A binder for this site faces a mixed chemical problem: it must cover exposed nonpolar side chains while accommodating a histidine and charges of both signs close by. The target is a putative Se/S carrier protein-like domain-containing protein from Clostridia, and the binder is an 89-residue minibinder. Every structure and binding effect described here is computed, and none is measured.

Target sequence: MEKEFYVIAFESTHYAIMIEKKLKEKYNIQTIPTPREITASCGLSIKFEGEILEDIKNELIYQKSDMNLLNIYRIIRVGNKKEAEKINWR

Starting binder: SLLASEIEEAISFAKNAKSYDDSFQRRLVRMASKIIVAYAKERPDKAFLAAVLRNLVISHKKAKSEKRKRKIVDDVISLLEKMLEILNQ

Predicted starting complex, target first:
């Protein structure tokens, strides 16, 4: 069980799908169910590992992504529970 | 395949809708219900996409305004297109 990973969560399904298509061209990402620890309108999210966090941030800035439509979270295991921390990506 | 054809039919139906009345809602629910069950069986590794579709359809049923209903239908179309793409891989 991994100790931490990163998630992009979305407020719109079509925005999630659009961003997923752009990111998968360049980066190792996985589409996952939105973790229960995250409050978001869309039930699908993008998982990625910390090694590419800065690359992902830069790509979202390049795409001029709307901060109102997506957020990045760090998911970390604390004991038997997972906790989500919102990342300031812009 | 039959599932792919059902998804294509649902996409066309949703794109061509003139209004989001009770008739539209009932047909959307019927089409989505078939797709949800079949997709989860054919692609259990992607079954969470069927769950997202189910939640979108529930949200459409609860929506009060035409603007909100339209936004949800746009999301349904996008999701169905993604689901179809995965089947054709």

The target offers a helical face (T13, H14, I17, E20, K21, K24) and a strand patch (T31, I32, P33, L44), with G43 in a loop. Initially, the binder's helix 3 rests F48 on target T31, I32 and P33, and V52 on target G43. Its helix 4 brings D75 to target T13 and H14, and K82 to target E20. Each round mutates the incumbent, the best design so far, and is judged against it.

## Round 1

Q: What does K82Y do in the binder's helix 4?

A: It is expected to enhance affinity, and becomes the incumbent. The lysine forms a salt bridge with target E20 but sits near the like charge of target K24. Tyrosine instead packs against target I17, E20 and L44, while binder L79 reaches target T13 and binder E85 pairs with target K21. Covering nonpolar surface and removing a repulsion probably outweigh the lost bridge.

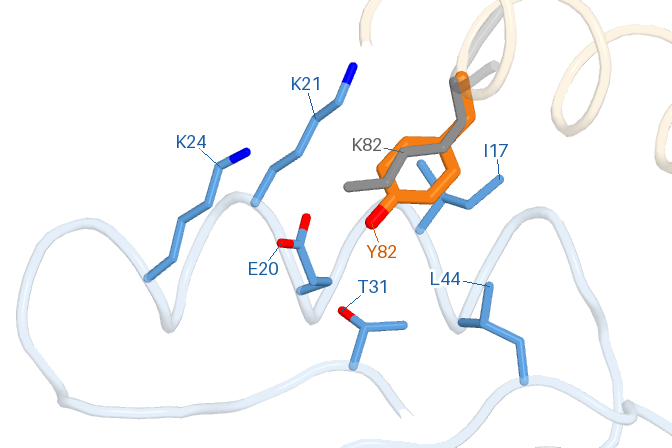
K82Y near target I17, E20, K24 and L44, with the old side chain gray, the new one orange and target residues blue. The close-ups each come from a single predicted structure, whose polar contacts are dashed; the text counts only contacts that most of the models share.

## Round 2

Q: How does D75S/Y82L, both in helix 4, fare?

A: Predicted affinity is lower, so the incumbent stays. Leucine only grazes the target where tyrosine lay against I17, E20 and L44. Serine hydrogen-bonds to target H14 but gives up the aspartate's contacts with target S12 and T13. The missing ring is a plausible cause, though the mutations are not separated.

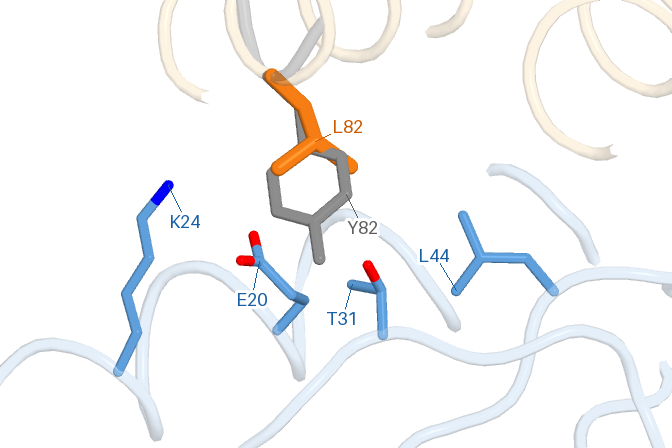
Y82L beside target E20, K24, T31 and L44, with the old binder laid onto the new pose.

## Round 3

Q: What follows from F48V/D75H/L79Y, across helices 3 and 4?

A: The variant underperforms in silico and is dropped. Valine keeps the phenylalanine's partners, but the pose shifts. Binder H75 leaves target S12, T13 and H14 for C42, while binder Y79 adds target C42 and L44. Binder S78 loses target H14, so the new contacts may come at the expense of the helical face.

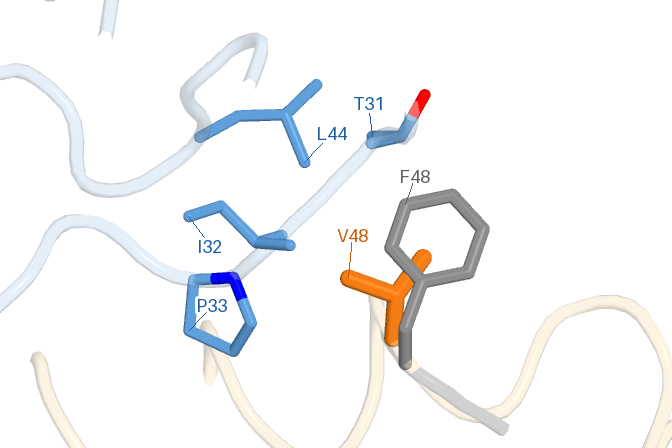
F48V beside target T31, I32, P33 and L44, with the old binder laid onto the new pose.

## Round 4

Q: Where does F48L/E85Q leave the design?

A: The modelled interface deteriorates, and neither mutation is kept. Leucine still lies on the target's strand patch, even adding L44, but binder V52 loses target G43. Glutamine turns the salt bridge with target K21 into a neutral hydrogen bond. Losing either the ring or the charge could be responsible.

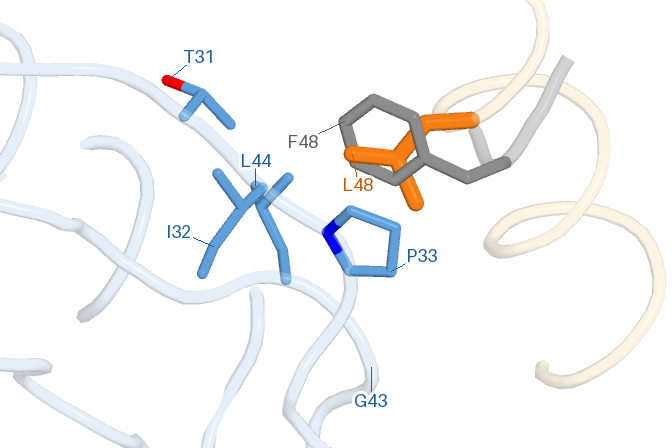
F48L with target T31, I32, P33, G43 and L44.

## Round 5

Q: What is the effect of F48M/S78I?

A: It is predicted to destabilize the complex greatly and is discarded. Methionine retains target T31 and P33 but misses I32. In helix 4, isoleucine touches target T13 and H14, yet lacks the hydroxyl with which serine hydrogen-bonds to H14. Binder D75 also loses its bond to that histidine's backbone, suggesting disruption at both patches.

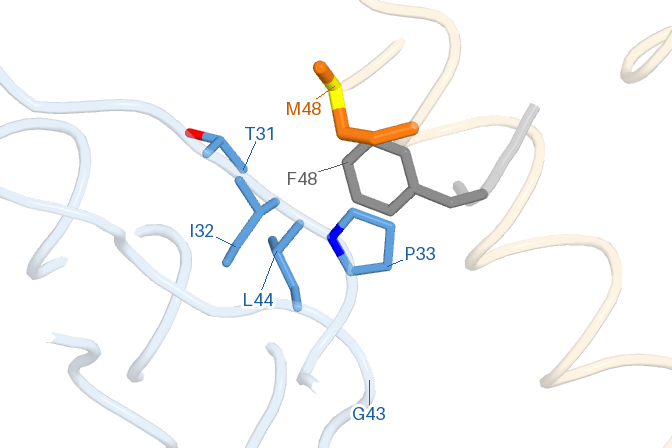
F48M with target T31, I32, P33, G43 and L44.

## Round 6

Q: How does V52T/L79Y/Y82L compare with the incumbent?

A: It underperforms badly in silico, and the incumbent stands. No reliable pose emerges, so there are no new contacts to interpret. The replaced residues cover target G43 (binder V52), T13 (binder L79) and I17, E20 and L44 (binder Y82). Altering all three may disturb too much packing at once.

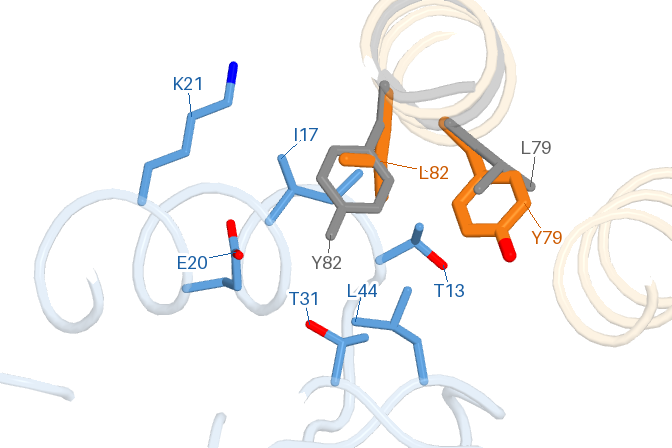
Y82L and L79Y near target T13, I17, E20 and L44, with the variant laid onto the earlier pose.

## Round 7

Q: What happens with F48L/Y82R?

A: The pair is expected to reduce affinity and is set aside. Leucine again occupies the strand patch while binder V52 loses target G43. Arginine touches target I17 and K21 and bridges to E20, but it abandons L44 and restores a positive charge near K24. That may revive the starting lysine's drawback, although F48L could contribute too.

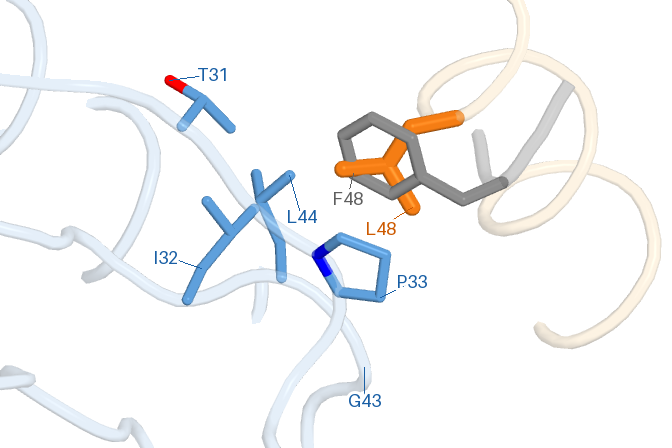
F48L with target T31, I32, P33, G43 and L44.

## Round 8

Q: What comes of L49V/D75S, in helices 3 and 4?

A: The modelled interface improves, and both mutations carry forward. Binder L49 only brushes target L44, and valine makes no lasting contact. Serine loses the aspartate's bond to target S12 but keeps T13 and the H14 backbone. Binder S78 gains target I17, and binder E85 gains a bridge to target K24. A small neutral residue may let helix 4 settle better, which would also point to Y82L as the problem in round 2.

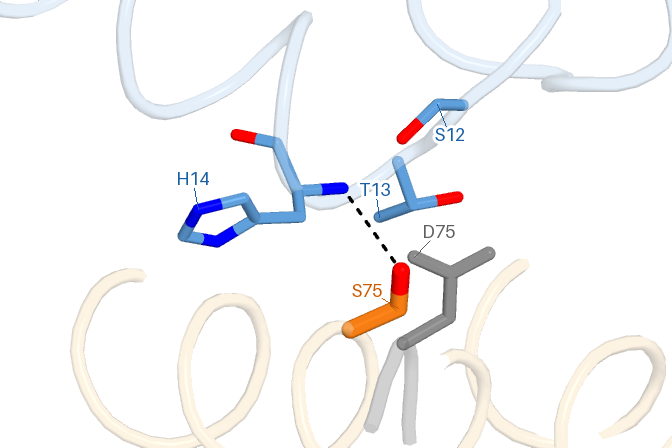
D75S with target S12, T13 and H14.

## Round 9

Q: What does K46Y/F48I/S75T do?

A: Predicted affinity is far lower, and the variant is rejected. It cannot be placed on the target with confidence. Binder K46, in a loop, had only skimmed target T31, whereas F48 and S75 held the strand patch and the H14 backbone. Branching close to the backbone at those two positions might fit poorly, but no contacts are available to confirm it.

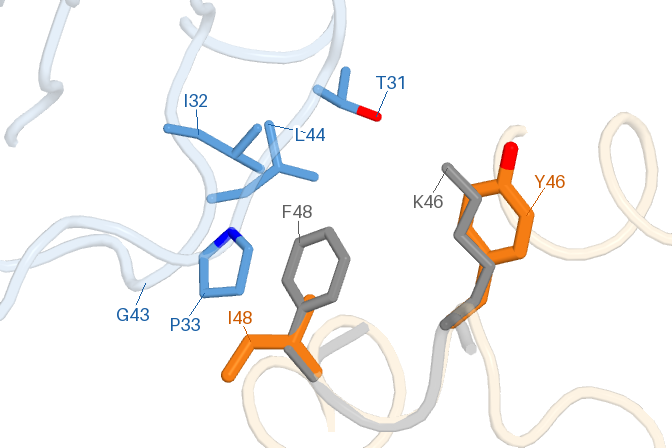
F48I and K46Y near target T31, I32, P33 and L44, with the variant laid onto the earlier pose.

## Round 10

Q: And S78K alone, in helix 4?

A: This mutation is expected to reduce affinity sharply, so serine stays. Serine hydrogen-bonds to target H14 and touches I17, while lysine merely lies against H14. Binder S75 also loses the H14 backbone, and binder E85 loses target K24. A long side chain seems unable to reproduce the close polar fit.

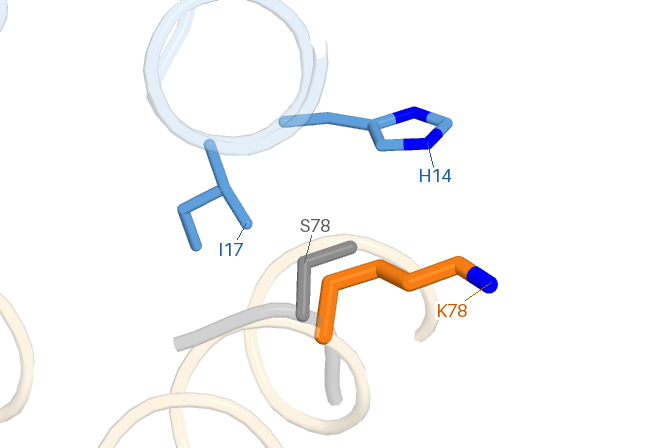
S78K with target H14 and I17.

## Round 11

Q: What does F48L do by itself in helix 3?

A: It is predicted to destabilize the complex severely and is not adopted. Phenylalanine spans target T31, I32, P33 and L44, whereas the leucine variant has no trustworthy pose. The broad, flat ring probably anchors this patch. Leucine did dock in rounds 4 and 7, so the size of its cost may depend on the surrounding sequence.

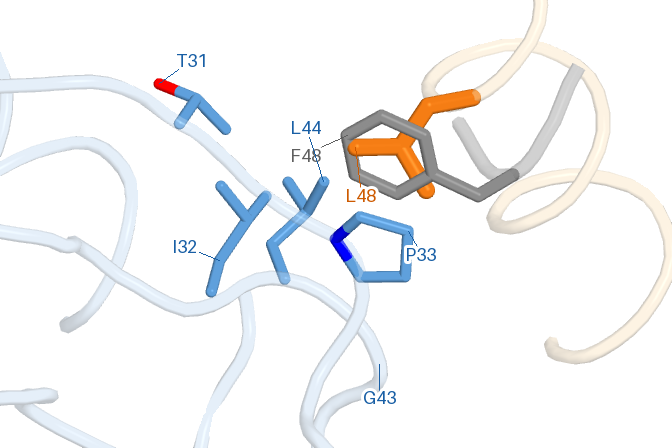
F48L with target T31, I32, P33, G43 and L44.

## Round 12

Q: How does Y39F/K41R/D74I, in helices 2 and 4, fare?

A: It outperforms in silico and takes over as incumbent. Binder positions 39 and 41 have no stable target contact before or after. At 74, an aspartate that hardly reaches target H14 becomes an isoleucine that packs against it, and binder S78 shifts its packing from target I17 to H14. Nonpolar cover for the histidine ring is a plausible benefit, but no variant isolates it.

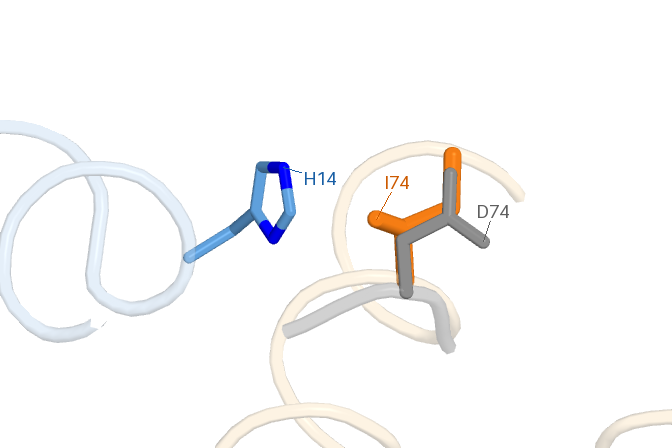
D74I with target H14.

## Round 13

Q: What is the effect of K18P, in a binder loop?

A: Predicted affinity is essentially unchanged, and the incumbent remains. Neither lysine nor proline engages the target. Binder Y82 picks up a hydrogen bond to target T31, with no evident benefit.

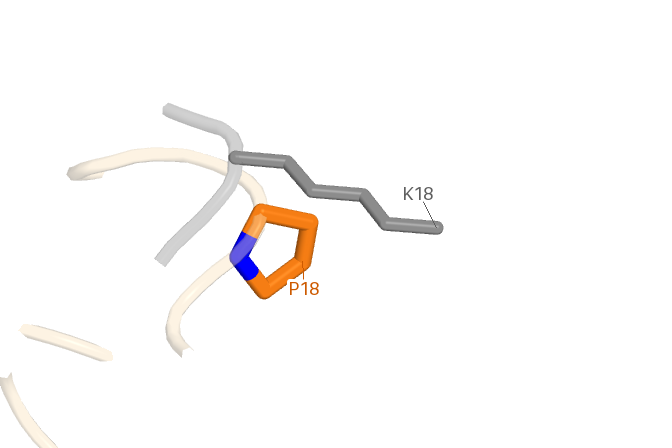
K18P, with no target residue close enough to draw.

## Round 14

Q: What happens when S75D restores the starting residue?

A: The modelled interface deteriorates, so serine is retained. Aspartate keeps the bond to the target H14 backbone and touches T13. However, binder S78 loses its hydrogen bond to target H14, L79 loses target I17, and Y82 trades target L44 for E20. The larger, charged group appears to unsettle its neighbors, supporting a role for D75S in round 8.

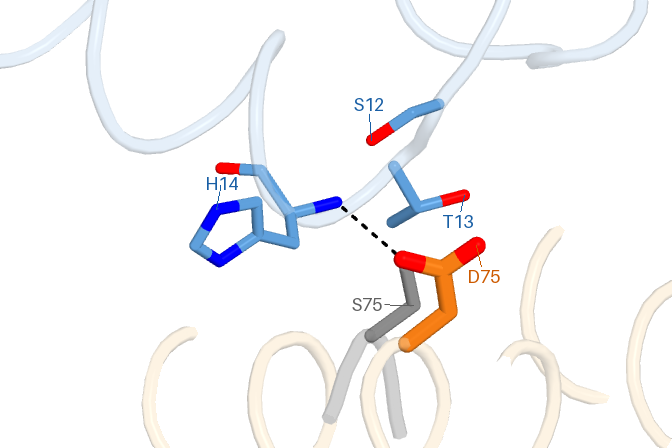
S75D with target S12, T13 and H14.

## Round 15

Q: How does S78L compare?

A: Predicted affinity is much lower, and the mutation is dropped. Leucine contacts target H14 and I17 but cannot hydrogen-bond to the histidine. Binder I74, L79 and Y82 lose target H14, T13 and I17, respectively. As with isoleucine and lysine here, extra bulk and a missing hydroxyl are the likely costs.

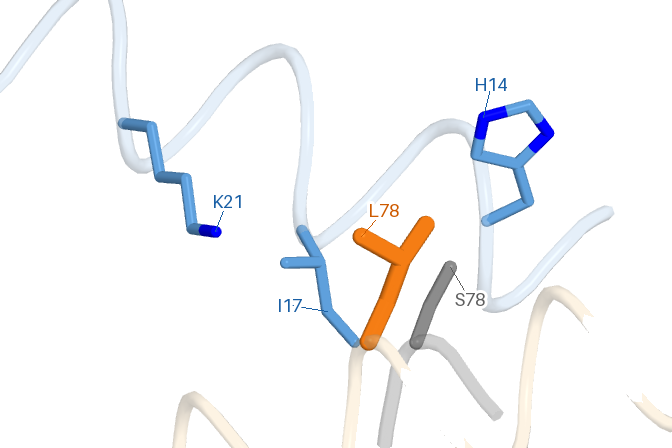
S78L with target H14, I17 and K21.

## Round 16

Q: What follows from V52M/L56T/S75T?

A: The variant underperforms by a wide margin in silico and is not kept. In helix 3, methionine adds target L44 to G43, but T56 loses the leucine's contact with target T13. Binder T75 touches T13 without bonding to the target H14 backbone, and binder I74 and S78 lose H14 as well. Releasing that histidine probably outweighs the added packing.

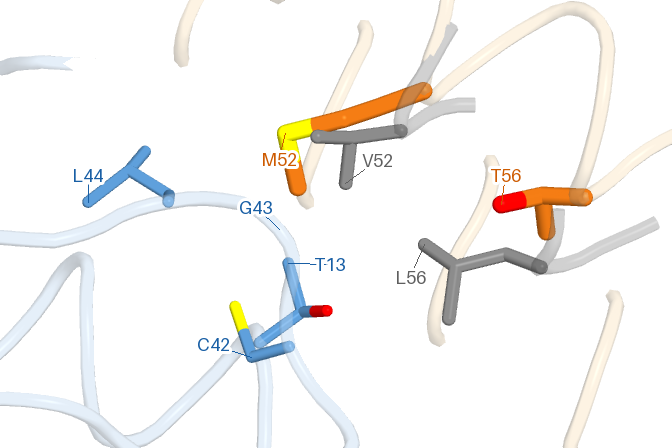
V52M and L56T with target T13, C42, G43 and L44.

## Round 17

Q: What does I74M/S75Q/E85Q do along helix 4?

A: It is expected to reduce affinity greatly, leaving the incumbent in place. Methionine loses target H14, and binder Q75 exchanges the H14 backbone for hydrogen bonds to target T13. Binder Q85 forfeits both salt bridges, to target K21 and K24. Both ends of the helix's contact surface seem to loosen, so no single mutation can be blamed.

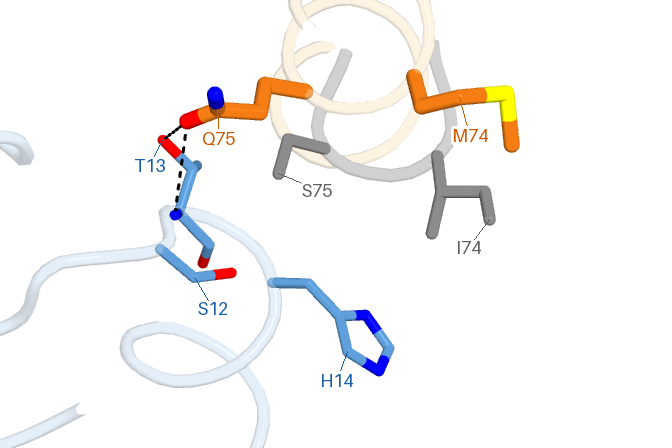
S75Q and I74M with target S12, T13 and H14.

## What this target wants

The best design comes from round 12 and carries Y39F/K41R/L49V/D74I/D75S/K82Y. Its predicted affinity is far higher than the starting binder's, and its interface is modelled with confidence.

Final binder: SLLASEIEEAISFAKNAKSYDDSFQRRLVRMASKIIVAFARERPDKAFVAAVLRNLVISHKKAKSEKRKRKIVISVISLLEYMLEILNQ

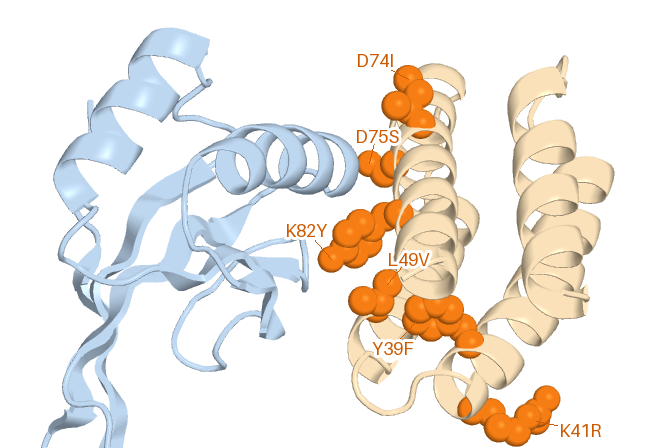
The final complex, target pale blue and binder pale orange, with side chains that differ from the start as orange spheres.

The predictions favor two aromatic anchors on the binder: F48 across target T31, I32, P33 and L44, and Y82 against target I17 and L44. Around target H14, they favor small hydroxyl-bearing residues, with binder S75 bonding to its backbone and S78 to its side chain.

Supporting roles, tested only in combination, go to nonpolar binder residues: V52 on target G43, L56 on T13, I74 on H14, and L79 on T13 and I17. An acidic binder E85 complements target K21 and K24.

The models argue against losing either aromatic ring, enlarging binder position 75 or 78, and placing a positive charge at binder position 82, near target K24. An added contact is a poor bargain in these predictions when it displaces the residues gathered around target H14.